The target is a bacterial protein containing an HMA (heavy-metal-associated) domain. The binder, an antibody Fv, meets it at a site spanning helices, loops and neighboring strands.

Target sequence: MKKAVFKILDMHCTACAMNIDFELEDIEGVKQVKTNYAKAQTEVEYNPNLINEEKIIDAIKKAGYTSTPLKSN

Starting design: VH: QVQLVQSGAEVKKPGASVKVSCKASGYTLTDFYLHWVRQAPGQGLEWMGRINTYNGDTKYAPRLQDRVTMTRDTSTSTVYMELSSLRSEDTAVYYCARPNTTEAKYYWGQGTTVTVSS VL: DVVMTQSPLSLPVTLGQPASISCKSSQSLLYGNGNSGLHWFQQRPGQSPRRLIYKASNRDSGVPDRFSGSGSGTDFTLKISRVEAEDVGVYYCMQRGTYPLTFGQGTRLEIK

Structure prediction before any mutation:
């Protein structure tokens, strides 16, 4: 398992956090997702054999938001 | 090859509980959240809740929150939905579903008919 | 809870003719960059539901191109350009903009 944190560059409403969580929850290999509106950050725990940081960024973009990695374990 | 196979039909009396199982195959259970949706005879669909199969966290529909419990057993790749204090209005077909935001298909269990009658 | 209101509730259609189903939400379903958390499902007689359209306008894999979705925010439409016999069933919209997830009442499509 890996954890990564992503900065959401265009976070502007509380519904944005839930929309990101909805989009990521359905992706194979996403084990847990939590988006914090106040920090504008999404923390993802994932299976690195199925998904990677680039694909998570792409999925967040498909949800309508731009992101960049901050930290990964 | 992905399948969600549910337990068989149940007949219950008012006040009883029912526990429906949903066994996942063709993928790793903990890689996706699972949802439960029910449909009373001749009626529309009602979302009941969802479970994070990795850590067990749940979100329930507020109308059912006091009576529904969703659990999982990762060793058997199975999710359970238990509904307590059954009423005749709980007569329905109960579905588990694996939703997906990508091009991968939405998968639904075959449904489990629960009949609540006195 | 977000209320999803479908119209019509019953839709008799002549084979080969177009069909249109409306879905309205009690609050906006807009995501940040203009996507909307609105999905369409089809349930054929005796079958489990099947997703047709996700995020208002995107067809699922294997869904015929005669099905299209449109709309944004609160007002959404599902269209079938030429109804075929296999299209008989009940159609539901569902919002995924907030919990609890909620469905419209359903629109029963029948061939007359």
């Amino acid at each position: 398992m890996k954890k990564a944190v992503f900065k959401i560059l265009d976070m502007h409403c509380t519904a944005c956090a839930m929309n990101i969580d909805f989009e990521l929850e359905d992706i194979e290999g996403v084990k847990q997702v939590k988006t914090n509106y106040a920090k504008a950050q999404t923390e993802v725990e994932y299976n690195p054999n199925l998904i990677n940081e680039e694909k998570i960024i792409d999925a967040i973009k498909k949800a309508g938001y731009t992101s960049t990695p901050l930290k990964s374990n | 090859q992905v399948q969600l196979v549910q337990s068989g039909a149940e007949v219950k009396k008012p006040g009883a509980s029912v526990k429906v199982s949903c066994k996942a195959s063709g993928y790793t259970l903990t890689d996706f959240y699972l949802h439960w949706v029910r449909q009373a005879p001749g009626q529309g669909l009602e979302w009941m809740g969802r479970i994070n199969t990795y850590n067990g966290d749940t979100k329930y529909a507020p109308r059912l929150q006091d009576r529904v419990t969703m659990t999982r057993d990762t060793s058997t790749s199975t999710v359970y939905m238990e509904l307590s204090s059954l009423r005749s209005e709980d007569t329905a077909v109960y579905y588990c579903a694996r939703p997906n935001t990508t091009e991968a298909k939405y998968y639904w269990g075959q449904g489990t008919t629960v009949t609540v009658s006195s | 809870d977000v209320v999803m209101t479908q119209s019509p509730l019953s839709l008799p259609v002549t084979l080969g003719q177009p069909a249109s189903i409306s879905c309205k939400s009690s609050q906006s379903l807009l995501y940040g960059n203009g996507n909307s958390g609105l999905h369409w499902f089809q349930q054929r007689p005796g079958q489990s539901p099947r997703r047709l359209i996700y995020k208002a306008s995107n067809r699922d894999s294997g869904v015929p191109d005669r099905f299209s979705g449109s709309g944004s925010g609160t007002d959404f439409t599902l269209k079938i350009s030429r109804v075929e016999a296999e299209d008989v069933g009940v159609y539901y919209c569902m919002q995924r903009g907030t919990y609890p997830l909620t469905f419209g009442q359903g629109t029963r499509l029948e061939i007359k």

All structures here are computed models, and the binding outcomes are predictions drawn from them, not measurements. Numbering runs sequentially along each chain, not by an antibody scheme. Binder residues carry a VH or VL label, and unlabeled residues belong to the target. The starting design is the first lead.

## Step 1: VH T30Y, Y33E and Y54D

VH T30 hydrogen-bonds to K31, VH Y33 rests against E25, and VH Y54 lies on K31 and E45, hydrogen-bonding to the latter. Computed against the current lead, the changes are strongly negative for binding.

The variant cannot be placed reliably on the target. Charge repulsion is plausible, since acidic side chains would now face E25 and E45.

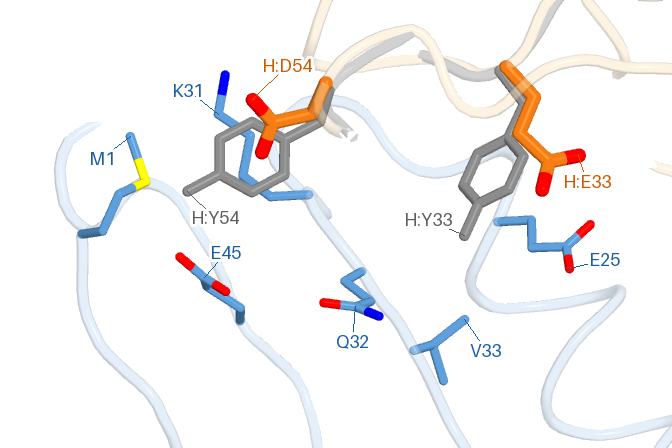
VH Y54D and Y33E, overlaid on the earlier pose, with old side chains gray, new ones orange, and target residues including E25, K31 and E45 blue. Only one of the repeated predictions is pictured each time, with dashes for its possible hydrogen bonds; the text follows the consensus of the predictions, so the two can differ.

## Step 2: VH F32R and VL Y31L

VH F32 sits against E28, and VL Y31 against N19. Against the current lead, the pair likely ties on binding and is not kept.

The arginine contacts D26, I27 and E28 and hydrogen-bonds to the D26 backbone, while the leucine still meets N19. The cost of partly burying a charge may cancel the added contacts.

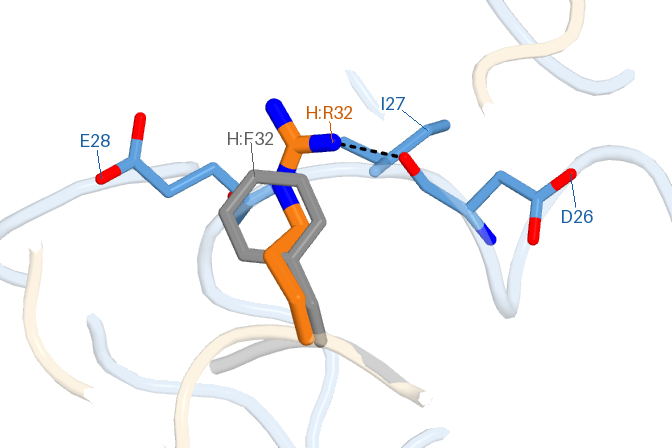
VH F32R beside target D26, I27 and E28.

## Step 3: VH R50L and VL T98I

VH R50 forms a salt bridge with E25, while VL T98 grazes M18 and F22. Relative to the current lead, predicted binding deteriorates.

The leucine scarcely reaches E25, and the isoleucine adds no real contact. Removing a positive charge near an acidic surface may be the cost.

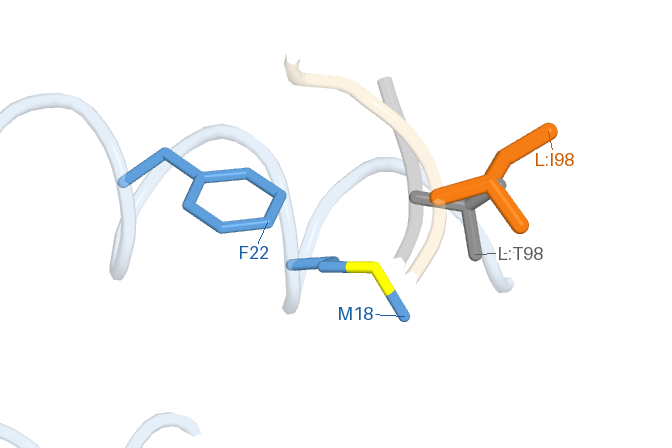
VL T98I near target M18 and F22.

## Step 4: VH L29F and T30D

In CDR-H1, VH L29 has no lasting target contact, and VH T30 hydrogen-bonds to K31. These changes presumably make the binder superior to the current lead, and both carry forward.

The aspartate keeps a backbone hydrogen bond to K31 and pairs with its charge in a salt bridge. That is the likeliest gain, although the phenylalanine, also away from the target, could help shape the loop.

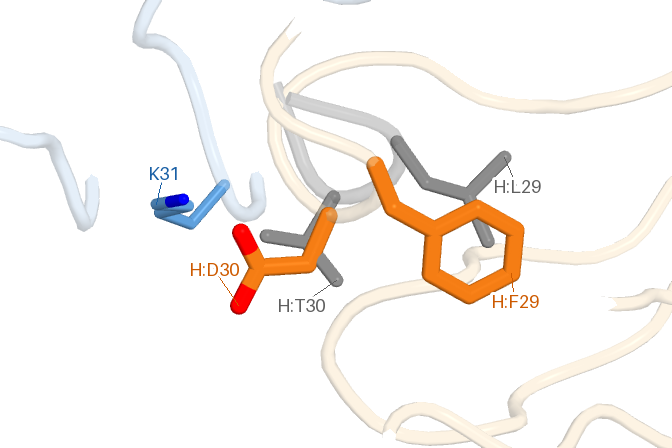
VH T30D and L29F with target K31.

## Step 5: VH F32Y and R50K

VH F32 leans on E28, and VH R50 has no steady partner in this lead. The substitutions reduce predicted affinity.

The tyrosine still touches E28, and the lysine gains a salt bridge with E25. The contacts do not explain the loss.

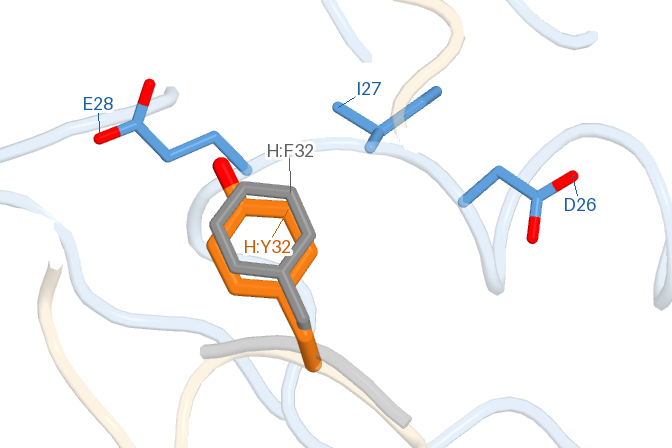
VH F32Y beside target D26, I27 and E28.

## Step 6: VH D30T, Y33F and N100H

VH D30 pairs with K31, VH Y33 touches E25, and VH N100 brushes D26. The computed outcome versus the current lead is negative for binding.

The phenylalanine stays on E25, and the histidine settles against D26, hydrogen-bonding to its backbone. The threonine, however, gives up the K31 salt bridge, which may outweigh that gain.

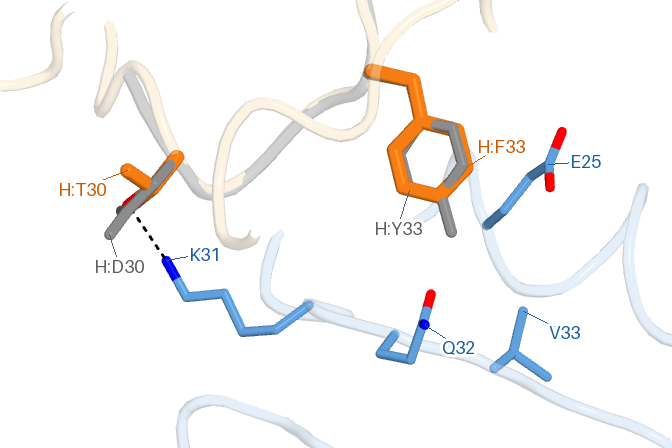
VH Y33F and D30T near target E25 and K31.

## Step 7: VH Y33L and VL R96K

VH Y33 touches E25. VL R96, in CDR-L3, lies against F22 and forms salt bridges with E25 and D26. The variant likely wins on binding and becomes the current lead.

Both new residues keep the same partners, so the contacts offer no clear explanation. Slimmer side chains may simply fit better around E25.

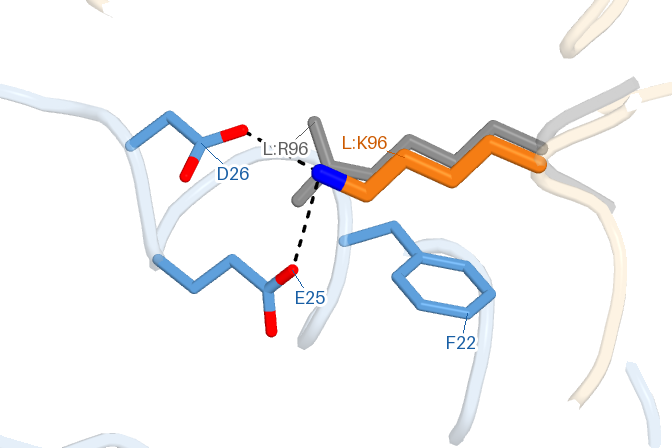
VL R96K with target F22, E25 and D26.

## Step 8: VH D31S and VL G32S

VH D31 forms a salt bridge with K31 but sits near the like-charged E28. VL G32 shares a backbone hydrogen bond with A63. With serine at both positions, modeled binding deteriorates.

VH S31 hydrogen-bonds to K31, and VL S32 to Y65. The lost salt bridge may be worth more than the relief from E28, though losing glycine's flexibility could also matter.

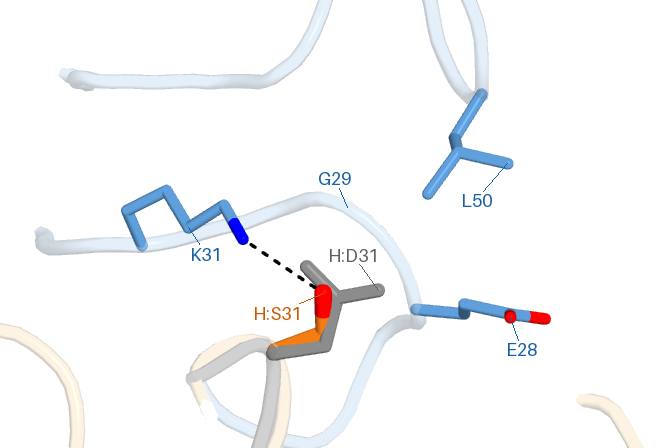
VH D31S near target E28, G29, K31 and L50.

## Step 9: VH P99A, VH T101Q and VL N33Q

In CDR-H3, VH P99 and VH T101 both contact D26. In CDR-L1, VL N33 touches K62 and A63 and hydrogen-bonds to their backbones. The changes presumably make a better binder than the current lead, and all are kept.

The VH contacts persist, while VL Q33 shifts onto G64. VL Y31 now hydrogen-bonds to E23 and touches A63, and VL N35 bonds to the A63 backbone. A better-seated CDR-L1 is a plausible reason, though no change is tested alone.

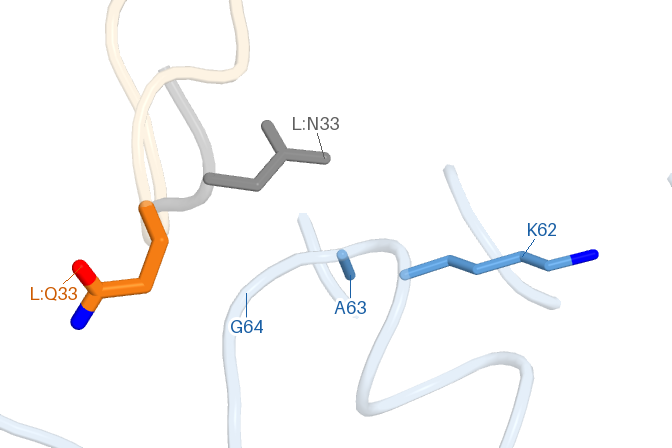
VL N33Q beside target K62, A63 and G64.

## Step 10: VH T102S and VL Q33D

VH T102 rests on E28 and hydrogen-bonds to its backbone, and VL Q33 lies on G64. The substitutions are predicted to reduce affinity.

The serine keeps the hydrogen bond but, lacking a methyl group, loses the packing. The aspartate moves to K62, and VL Y31 lets go of E23 and A63. Either loss could be responsible.

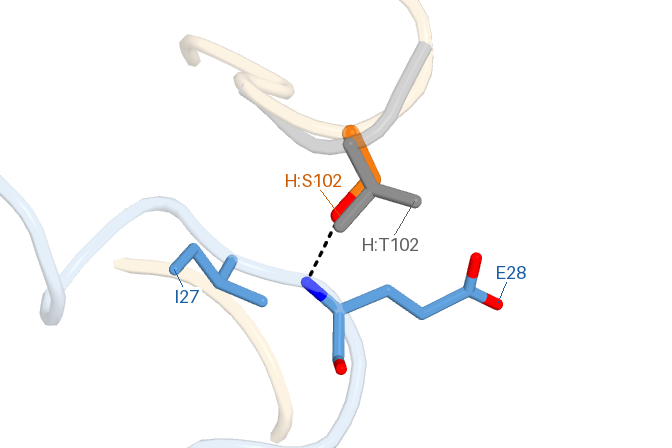
VH T102S with target I27 and E28.

## Step 11: VL Q33N and K96R

Both changes restore starting residues. VL Q33 touches G64, and VL K96 engages F22, E25 and D26. Computed against the current lead, the result is strongly negative for binding.

The asparagine returns to K62 and A63, and VL Y31 loses its A63 contact. The arginine keeps the salt bridges, which suggests that shape matters here as well as charge.

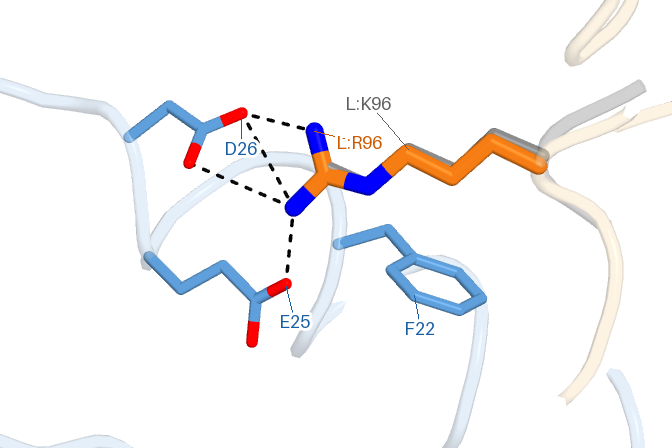
VL K96R with target F22, E25 and D26.

## Step 12: VH D31N and A99G

VH D31 pairs with K31, and VH A99 sits against D26. Against the current lead, this variant likely loses on binding by a wide margin.

The asparagine offers K31 only a hydrogen bond, and the glycine hardly meets D26. VH Q101 and VH T102 also lose their hydrogen bonds to the target backbone, so glycine may loosen CDR-H3.

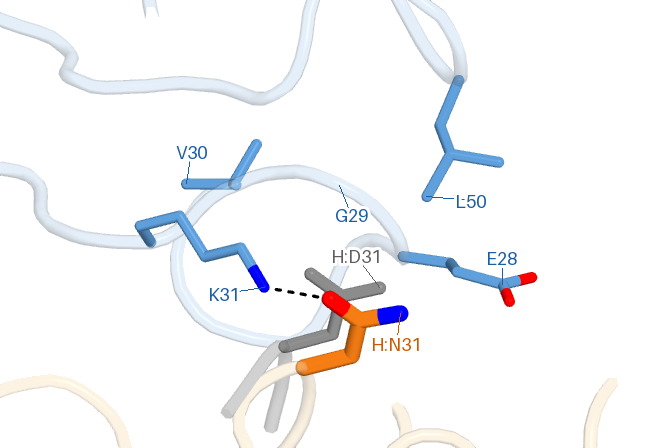
VH D31N near target E28, G29 and K31.

## Step 13: VL K96I and G97V

VL K96 lies on F22 and bridges to E25 and D26, while VL G97 skims M18, N19 and F22. Relative to the current lead, predicted binding deteriorates sharply.

No dependable model of the complex emerges. Isoleucine cannot pair with the acids, and valine may crowd a spot suited to glycine.

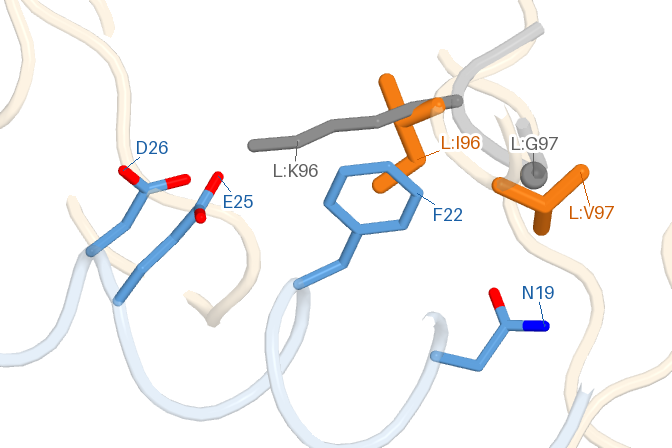
VL K96I and G97V, overlaid on the earlier pose, with target N19, F22, E25 and D26.

## Step 14: VH D31N, VL Q33N and VL K96R

VH D31 pairs with K31, VL Q33 meets G64, and VL K96 holds F22, E25 and D26. Together, the changes presumably leave the binder far inferior to the current lead.

VH N31 forfeits the salt bridge, VL N33 moves to K62 and A63, and VL Y31 releases E23 and A63. VL R96 keeps the lysine's partners. New hydrogen bonds from VH Q101 to E23 apparently cannot compensate.

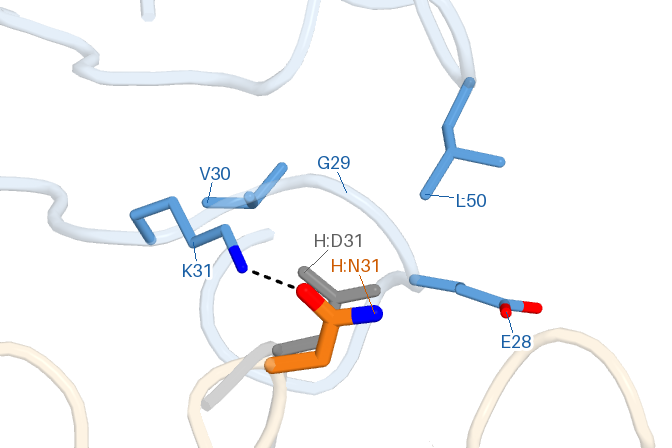
VH D31N with target E28, K31 and L50.

## Step 15: VL Q33D, N35K and K96R

VL Q33 touches G64, VL N35 hydrogen-bonds to the K62 and A63 backbones, and VL K96 meets F22, E25 and D26. The substitutions greatly reduce expected affinity.

The arginine retains the salt bridges, but the aspartate shifts to K62 and A63, and VL K35 finds no stable partner. VL Y31 again loses E23 and A63, pointing to a disturbed CDR-L1 as a likely contributor.

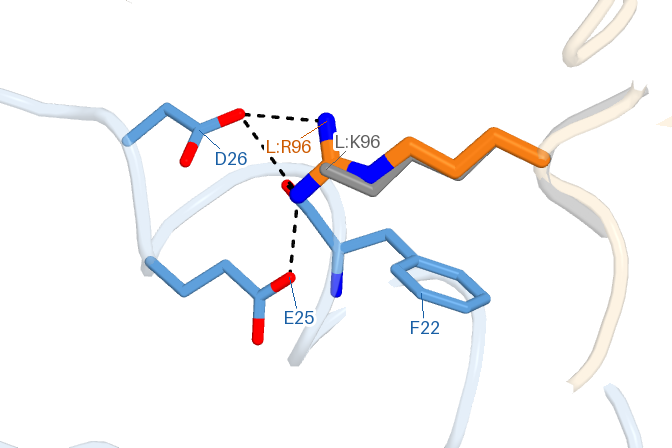
VL K96R beside target F22, E25 and D26.

## Step 16: VH A99V and VL Y99V

VH A99 contacts D26, and VL Y99 rests against F22. The computed outcome versus the current lead is negative for binding.

VH V99 still touches D26, but VL V99 trades F22 for M18, and CDR-L1 loses contacts. Giving up the aromatic packing may outweigh gains elsewhere, including a salt bridge from VH R50 to E25.

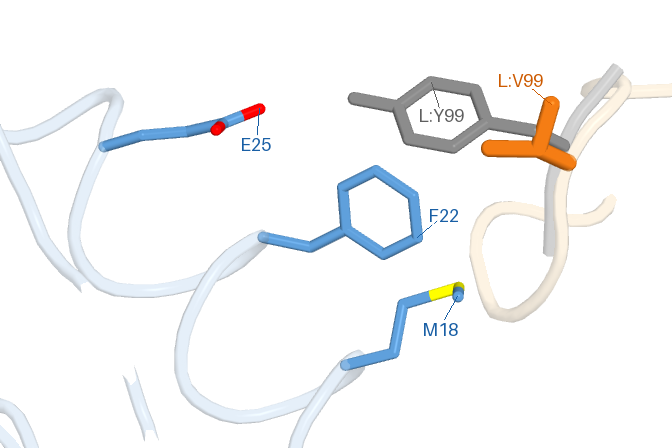
VL Y99V near target M18, F22 and E25.

## The resulting design

The best design is the one from step 9, predicted to bind far better than the start. It carries VH L29F, T30D, Y33L, P99A and T101Q, plus VL N33Q and R96K.

Final design: VH: QVQLVQSGAEVKKPGASVKVSCKASGYTFDDFLLHWVRQAPGQGLEWMGRINTYNGDTKYAPRLQDRVTMTRDTSTSTVYMELSSLRSEDTAVYYCARANQTEAKYYWGQGTTVTVSS VL: DVVMTQSPLSLPVTLGQPASISCKSSQSLLYGQGNSGLHWFQQRPGQSPRRLIYKASNRDSGVPDRFSGSGSGTDFTLKISRVEAEDVGVYYCMQKGTYPLTFGQGTRLEIK

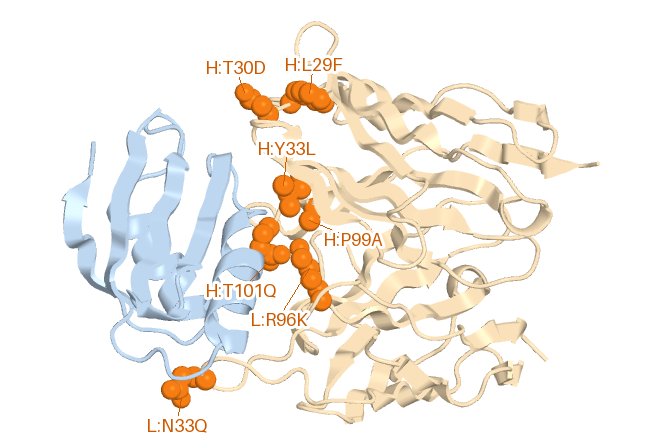
The final complex, with the target pale blue, the binder pale orange, and side chains that differ from the start as orange spheres.

## What this target wants

The predictions favor matching charge patch by patch: aspartates at VH 30 and 31 facing K31, and lysine at VL 96 facing E25 and D26. VL K55 adds a salt bridge to E23.

Around these pairs, they favor close-fitting side chains: leucine at VH 33 against E25, alanine at VH 99 against D26, threonine at VH 102 against E28, and tyrosines at VH 54 and VL 99 against E45 and F22, respectively. In CDR-L1, glutamine at VL 33 appears to let VL Y31 and VL N35 reach E23 and A63.

The predictions disfavor variants that put acids opposite E25 or E45, neutralize the partners of K31, replace VH R50, or place glycine at VH 99. The same goes for shortening VL Q33 or replacing VL K96, even with arginine. Because every step combines changes, these single-position preferences remain inferences.